Client: How does a nanobody grip a surface that mixes greasy side chains, charged groups and exposed backbone? My target is a SIP domain-containing protein from Cytophagales.

Target sequence: MPGVPKRLGDTMDDLLGRSLYRTESKYHFFFGDETSLRLFSSLTHKIHANNQEYFGVLELREACTELPEQAGLMLDVVPRSDIPAGHAIHYVETLHERVWHVWHTAAFYLTGNAHSIKAFRKAILERGVDARNIIVQPYRAEGL

Starting nanobody: EVQLVESGGGLVQAGGSLRLSCVASGITLSGYLMAWYRQPPGNERDWVATIGIYTIAYADSVKGRFTVSRDNAKNTLYLQMNSLEPEDTATYYCWDRALIIWGQGTLVTVSS

A model of the two together, with the target as the first chain:
């Protein structure tokens, strides 16, 4: 039907994914937690559709370790710790130099717990990530 | 340089088994998220299985029949394929997401 208006009211995760997605980046790096999965699923659909690449790490509680594959996400999982982003920072700091040479140029999506985002952001900046490539999206607990 | 080389493909009767290997050189595989993909003749490459530090996952079509594993001492990723079906016929590739590198592929043909 010509002239039919575009649909309004897409889901929050789809709208947010569209807003945050760096369409021109070939590489996309994800950091997040249990609250990040729907957003990352939306982003990975776009990344796949554009023949781009993604990589990343999730900090999850033990009860949640199977959730990424249930969401179709091929992301590695490390256990959550009391130190904000401590295990995810260790994961990134121990990547082989050839791996980091590629991925430090990526669009970085830092999501989930605000304290973990702040700590992870500091760590990757110290490892040469350009601040202009970092997208921050903390989760929001509605009414809490 | 970093290379991934698959082997172990061949012709097998339906119901049979094969074990594929992916040997890495130039990097130690431990601690990396690796995957198996397959490309059926005339079709697009499909995801089969993923293994990482804490993650093992399978495509629905292979669950219960295929097992991904790795042997760090041999720097080798494996795919054990049991109860093979003609629909499993494909070229199988190992993939490293972090390195963004494919192996050359190994052909598996499953006959009726």

Consultant: It has to cover the nonpolar patches without stranding polar groups, across strands, helices and loops. All structures and binding verdicts here are computed predictions, not measurements. Numbering runs sequentially along each chain, with no antibody scheme. Each variant is compared with the template, the best design so far.

Client: True or false: p.Gly52His, in CDR2, changes predicted binding very little.

Consultant: False; it deteriorates sharply. The binder's Gly52 only grazes target Asp76. Histidine reaches target Met74, but binder Leu33 and Ile53 lose their packing against Asp76. A ring probably crowds a spot where glycine lets the chains sit close.

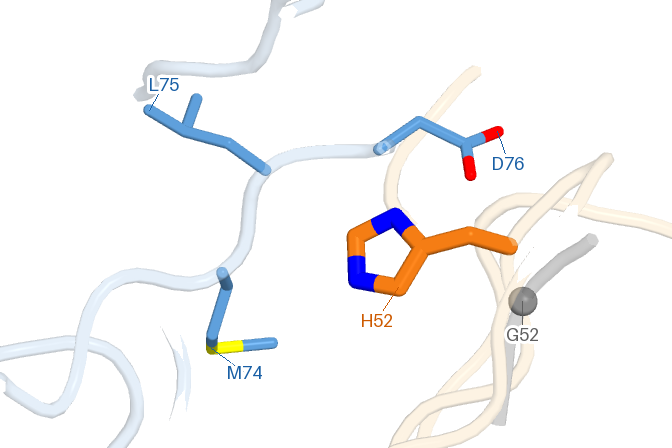
The p.Gly52His substitution by target Met74, Leu75 and Asp76, with the old residue gray, the new orange and the target blue. Dashes in these pictures mark polar contacts in a single prediction; some don't hold up in repeat predictions, and the text doesn't count them.

Client: In the model, does p.Ala57Ser tighten or loosen the complex?

Consultant: It tightens the modelled complex, and this variant becomes the template. Both side chains rest against target Glu69, and binder Arg97 gains a hydrogen bond to the backbone of target Met74. A small hydroxyl plausibly suits an acidic neighbor better than a methyl does, though no direct hydrogen bond appears.

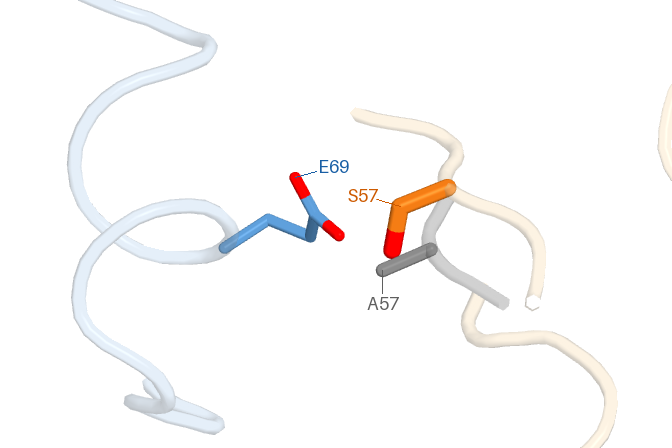
The p.Ala57Ser substitution beside target Glu69.

Client: Choose one label for p.Tyr32His, in CDR1: beneficial, detrimental or neutral.

Consultant: Strongly detrimental, by prediction. The binder's tyrosine hydrogen-bonds to the backbone of target His96 and lies against Val99. Histidine lacks that bond and scarcely reaches Val99, while binder Thr55 loses target Val77. Which loss matters, if any, is unclear from this variant.

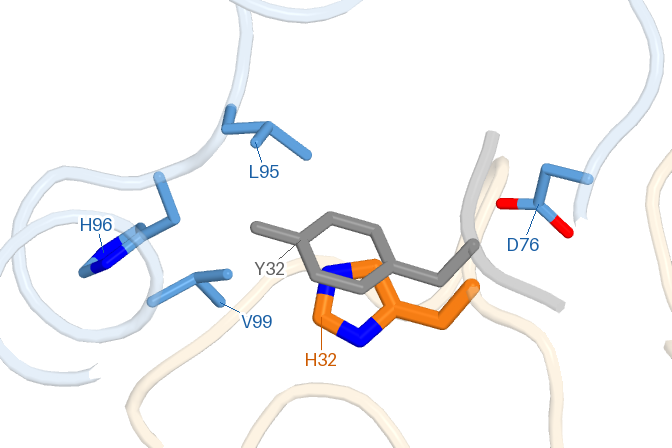
The p.Tyr32His substitution near target His96 and Val99.

Client: True or false: p.Ile53Met leaves predicted binding much as it is.

Consultant: True, so the template stays. This CDR2 residue keeps its backbone hydrogen bond to target Asp76 and its contact with Tyr91. Packing against Asp76 goes, while the backbone of binder Gly26 gains a bond to target Arg98. A main-chain bond may be fairly indifferent to which nonpolar side chain comes with it.

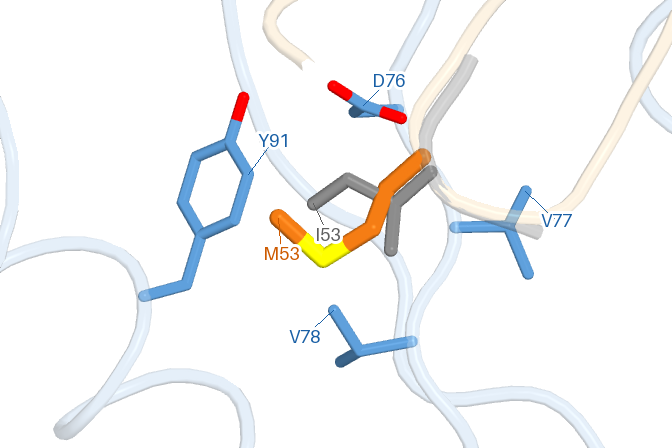
The p.Ile53Met substitution near target Asp76 and Tyr91.

Client: Does p.Tyr54Val + p.Thr55Gln + p.Trp95Leu tighten or loosen the modelled complex?

Consultant: Neither appreciably, and none is kept. In CDR2, valine touches target Val77 and Pro79 as tyrosine does. Glutamine keeps Val77 but trades target Thr65 for a hydrogen bond to the Leu75 backbone. In CDR3, leucine gives up tryptophan's contact with target Met74. Binder Arg97 swaps its Met74 backbone bond for a salt bridge to target Glu53. Gains and losses may cancel.

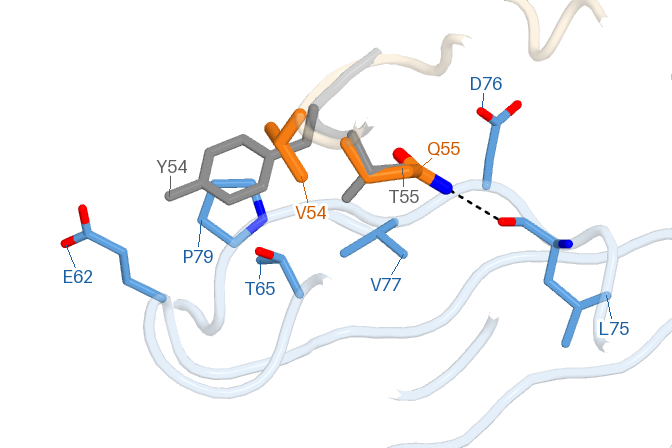
The p.Tyr54Val and p.Thr55Gln substitutions near target Thr65, Leu75, Val77 and Pro79.

Client: Is p.Ala35Arg beneficial, detrimental or neutral?

Consultant: Heavily detrimental in the prediction. The binder's alanine just brushes target Met74. Arginine presses against it, and binder Thr50 gains target Glu69, but binder Leu33 and Arg97 lose their Met74 contacts and Ala98 loses target Val99. A long, charged side chain seems to displace better partners from this nonpolar patch.

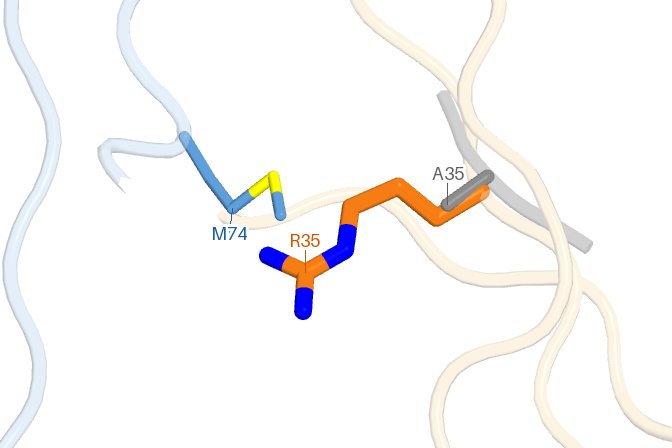
The p.Ala35Arg substitution beside target Met74.

Client: True or false: p.Tyr32Thr makes little difference to predicted binding.

Consultant: False; it improves, giving a new template. Threonine gives up the tyrosine's contacts with target His96 and Val99 and settles against Tyr91 instead. The His96 hydrogen bond is therefore dispensable, and its loss alone cannot explain the histidine result. The compact, branched threonine perhaps finds a fit that neither ring does.

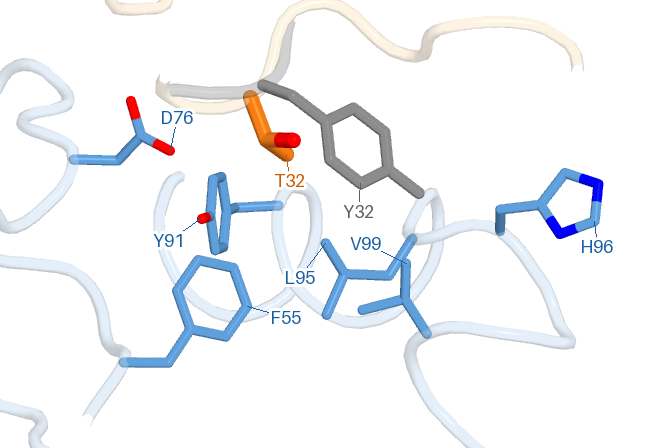
The p.Tyr32Thr substitution near target Tyr91, His96 and Val99.

Client: Does the model tighten or loosen with p.Ala98Pro, in CDR3?

Consultant: The modelled complex loosens, so alanine stays. Both residues contact target Phe55 and Val99 and make a backbone hydrogen bond to Trp103. Binder Leu99 gains target Arg98, but binder Thr32 loses target Tyr91. Proline's rigid ring may shift neighboring loops; its own contacts do not explain the drop.

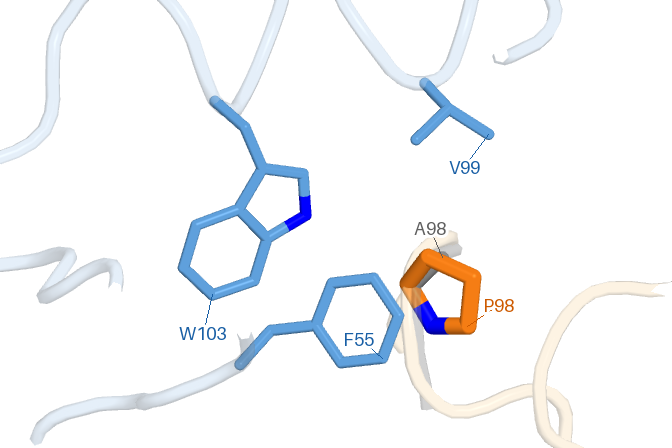
The p.Ala98Pro substitution among target Phe55, Val99 and Trp103.

Client: Which label fits p.Leu33Gln + p.Ser57Ala + p.Leu99Phe: beneficial, detrimental or neutral?

Consultant: Detrimental, by a wide predicted margin. Binder Leu33 covers target Met74 and Leu75 and bonds through its backbone to Asp76; glutamine touches only Phe55. Alanine remains against target Glu69, and phenylalanine adds target Arg98 and Val102 to leucine's Val99 contact. The nanobody shifts position, forming new backbone bonds but losing contacts such as its Thr32 with target Tyr91. A polar amide on a greasy patch is a suspect, but no substitution is isolated.

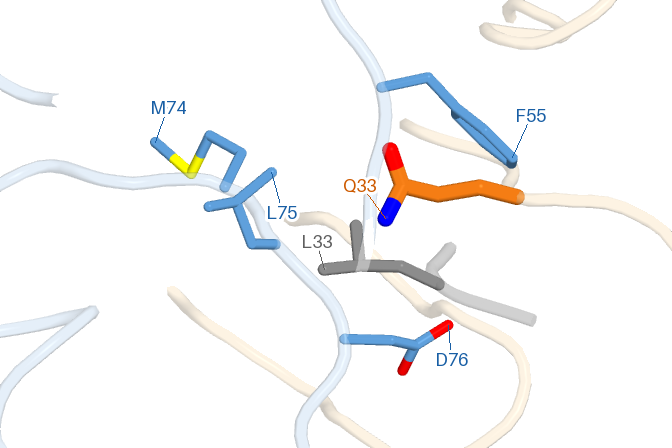
The p.Leu33Gln substitution near target Phe55, Met74, Leu75 and Asp76.

Client: True or false: p.Ile53Val hardly alters predicted binding.

Consultant: True, and it is not adopted. Valine preserves the backbone bond to target Asp76 and the packing against Asp76 and Tyr91. Binder Arg97 gains a salt bridge to target Glu53, while binder Trp47 loses target Glu69. As with methionine, this position appears tolerant of different nonpolar shapes.

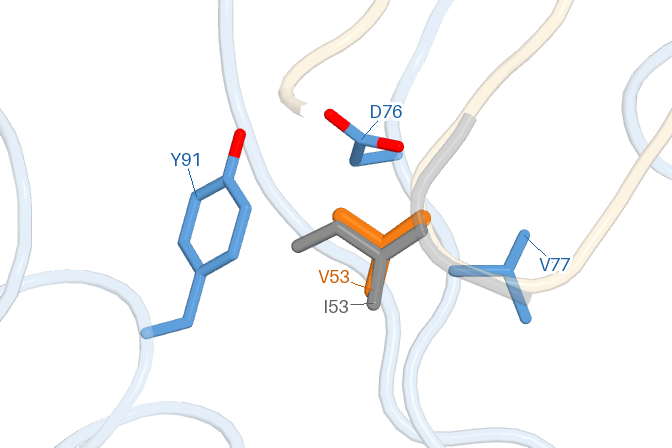
The p.Ile53Val substitution near target Asp76, Val77 and Tyr91.

Client: Does p.Tyr54Leu + p.Arg97Lys + p.Ala98Pro tighten or loosen the predicted complex?

Consultant: It tightens in the model, and all three enter the template. Leucine adds target Val77 to the Val78 and Pro79 contacts, an aliphatic side chain on an aliphatic stretch. Lysine keeps arginine's packing and hydrogen bond with target Tyr54, the bond going to its backbone, and exchanges Phe55 for Met74. Proline retains alanine's contacts. Binder Leu33 gains target Phe55 but loses its Asp76 backbone bond, and binder Leu99 gains target Arg98.

Client: But doesn't proline weaken predicted binding by itself?

Consultant: It does. Either its companions outweigh that cost or they change how it fits, and neither can be credited separately.

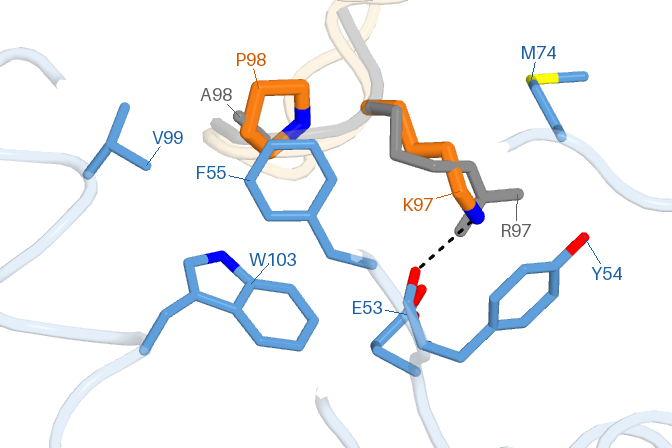
The p.Arg97Lys and p.Ala98Pro substitutions near target Tyr54, Phe55, Met74, Val99 and Trp103.

Client: Pick beneficial, detrimental or neutral for p.Leu33Phe + p.Ser57Tyr + p.Leu99Lys.

Consultant: Severely detrimental, as computed, so the template stands. Phenylalanine keeps leucine's target partners. Tyrosine extends beyond target Glu69 to Pro68 and Met74 and bonds to the Leu75 backbone. Lysine adds target His96 but brings positive charge beside Arg98. Binder Lys63 gains a salt bridge to target Glu69, yet binder Lys97 loses its packing on target Tyr54 and Met74, and binder Thr55 loses target Thr65. Crowding or charge repulsion could outweigh the added contacts.

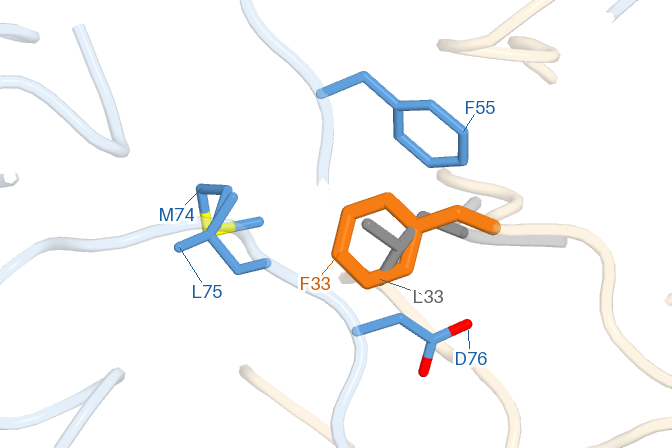
The p.Leu33Phe substitution near target Phe55, Met74, Leu75 and Asp76.

Client: True or false: p.Ile100Leu has little effect on predicted binding.

Consultant: True; isoleucine stays. Both isomers nestle against target Tyr27, Glu53 and Trp103, suggesting that this CDR3 position accepts either branching pattern.

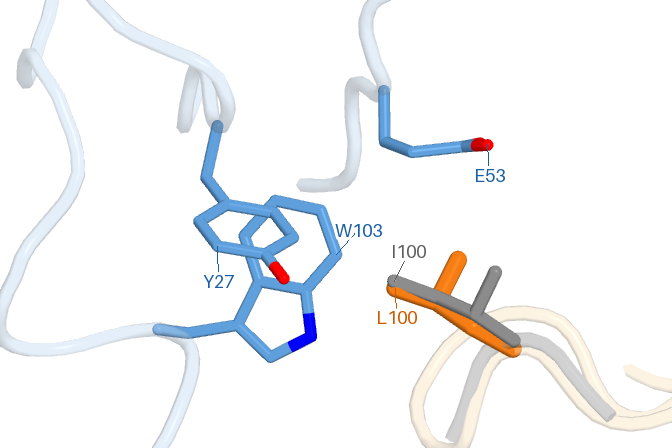
The p.Ile100Leu substitution among target Tyr27, Glu53 and Trp103.

Client: Is the modelled complex tighter or looser with p.Ile56Thr?

Consultant: Neither; it is essentially unchanged, as is the template. Neither side chain at this CDR2 position makes lasting contact with the target, which probably explains why added polarity matters so little.

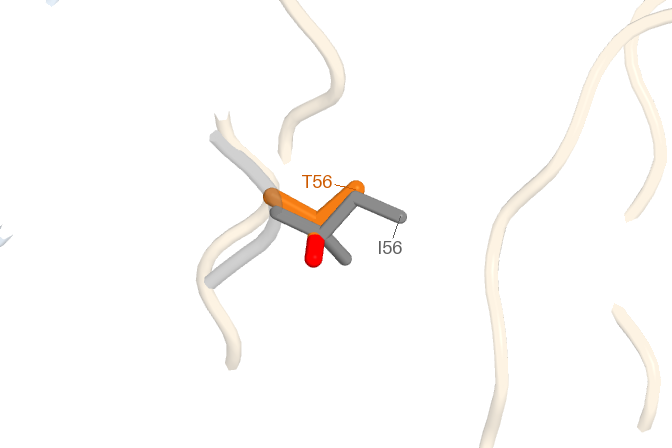
The p.Ile56Thr substitution, with no target residue close enough to draw.

Client: Would you call p.Gly31Asn beneficial, detrimental or neutral?

Consultant: Neutral by prediction, and not retained. This CDR1 glycine skims target Asp76 and Tyr91, and asparagine skims only Asp76, while binder Lys97 picks up target Phe55. The position seems peripheral enough to accommodate an amide.

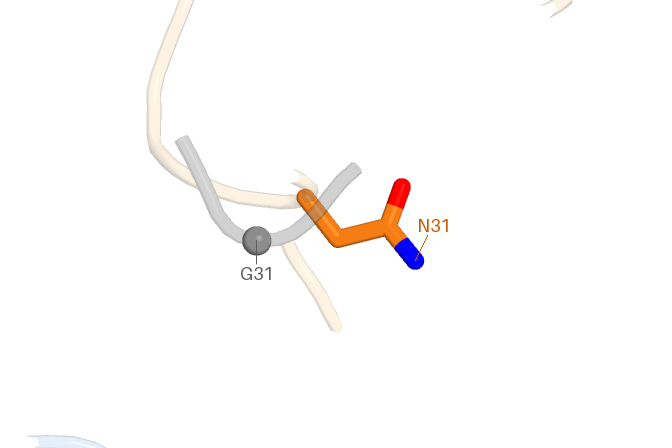
The p.Gly31Asn substitution, with no target residue near enough to show.

Client: Which design comes out best overall?

Consultant: The one carrying p.Tyr32Thr + p.Tyr54Leu + p.Ala57Ser + p.Arg97Lys + p.Ala98Pro. It is predicted to bind far better than the start, with a confidently modelled interface.

Final nanobody: EVQLVESGGGLVQAGGSLRLSCVASGITLSGTLMAWYRQPPGNERDWVATIGILTISYADSVKGRFTVSRDNAKNTLYLQMNSLEPEDTATYYCWDKPLIIWGQGTLVTVSS

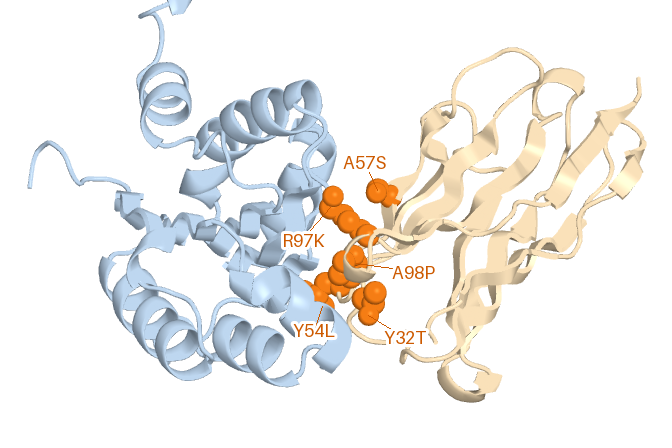
The final complex, with the target pale blue, the binder pale orange and side chains that differ from the start as orange spheres.

Client: So what does this target want from a binder?

Consultant: The predictions favor modest nonpolar side chains interspersed with hydrogen bonds involving backbone. Binder Leu33 covers target Phe55 and the stretch from Met74 to Asp76. Binder position 53 takes isoleucine, valine or methionine while bonding to target Asp76, and binder Leu54 lies along target Val77 to Pro79. Threonine is preferred at binder position 32, and serine at 57, facing target Glu69.

In CDR3, Lys97 bonds to the backbone of target Tyr54, and the backbone of binder Pro98 to target Trp103, though proline is favored only alongside the binder's Leu54 and Lys97. Binder Leu99 meets target Arg98 and Val99, and binder position 100 suits isoleucine or leucine against target Tyr27 and Trp103.

The models argue against histidine at binder positions 32 and 52, arginine at 35 and, less certainly, changing 33, 57 and 99 together. Above all, they disfavor bulk that reaches target Met74 at the expense of contacts already in place.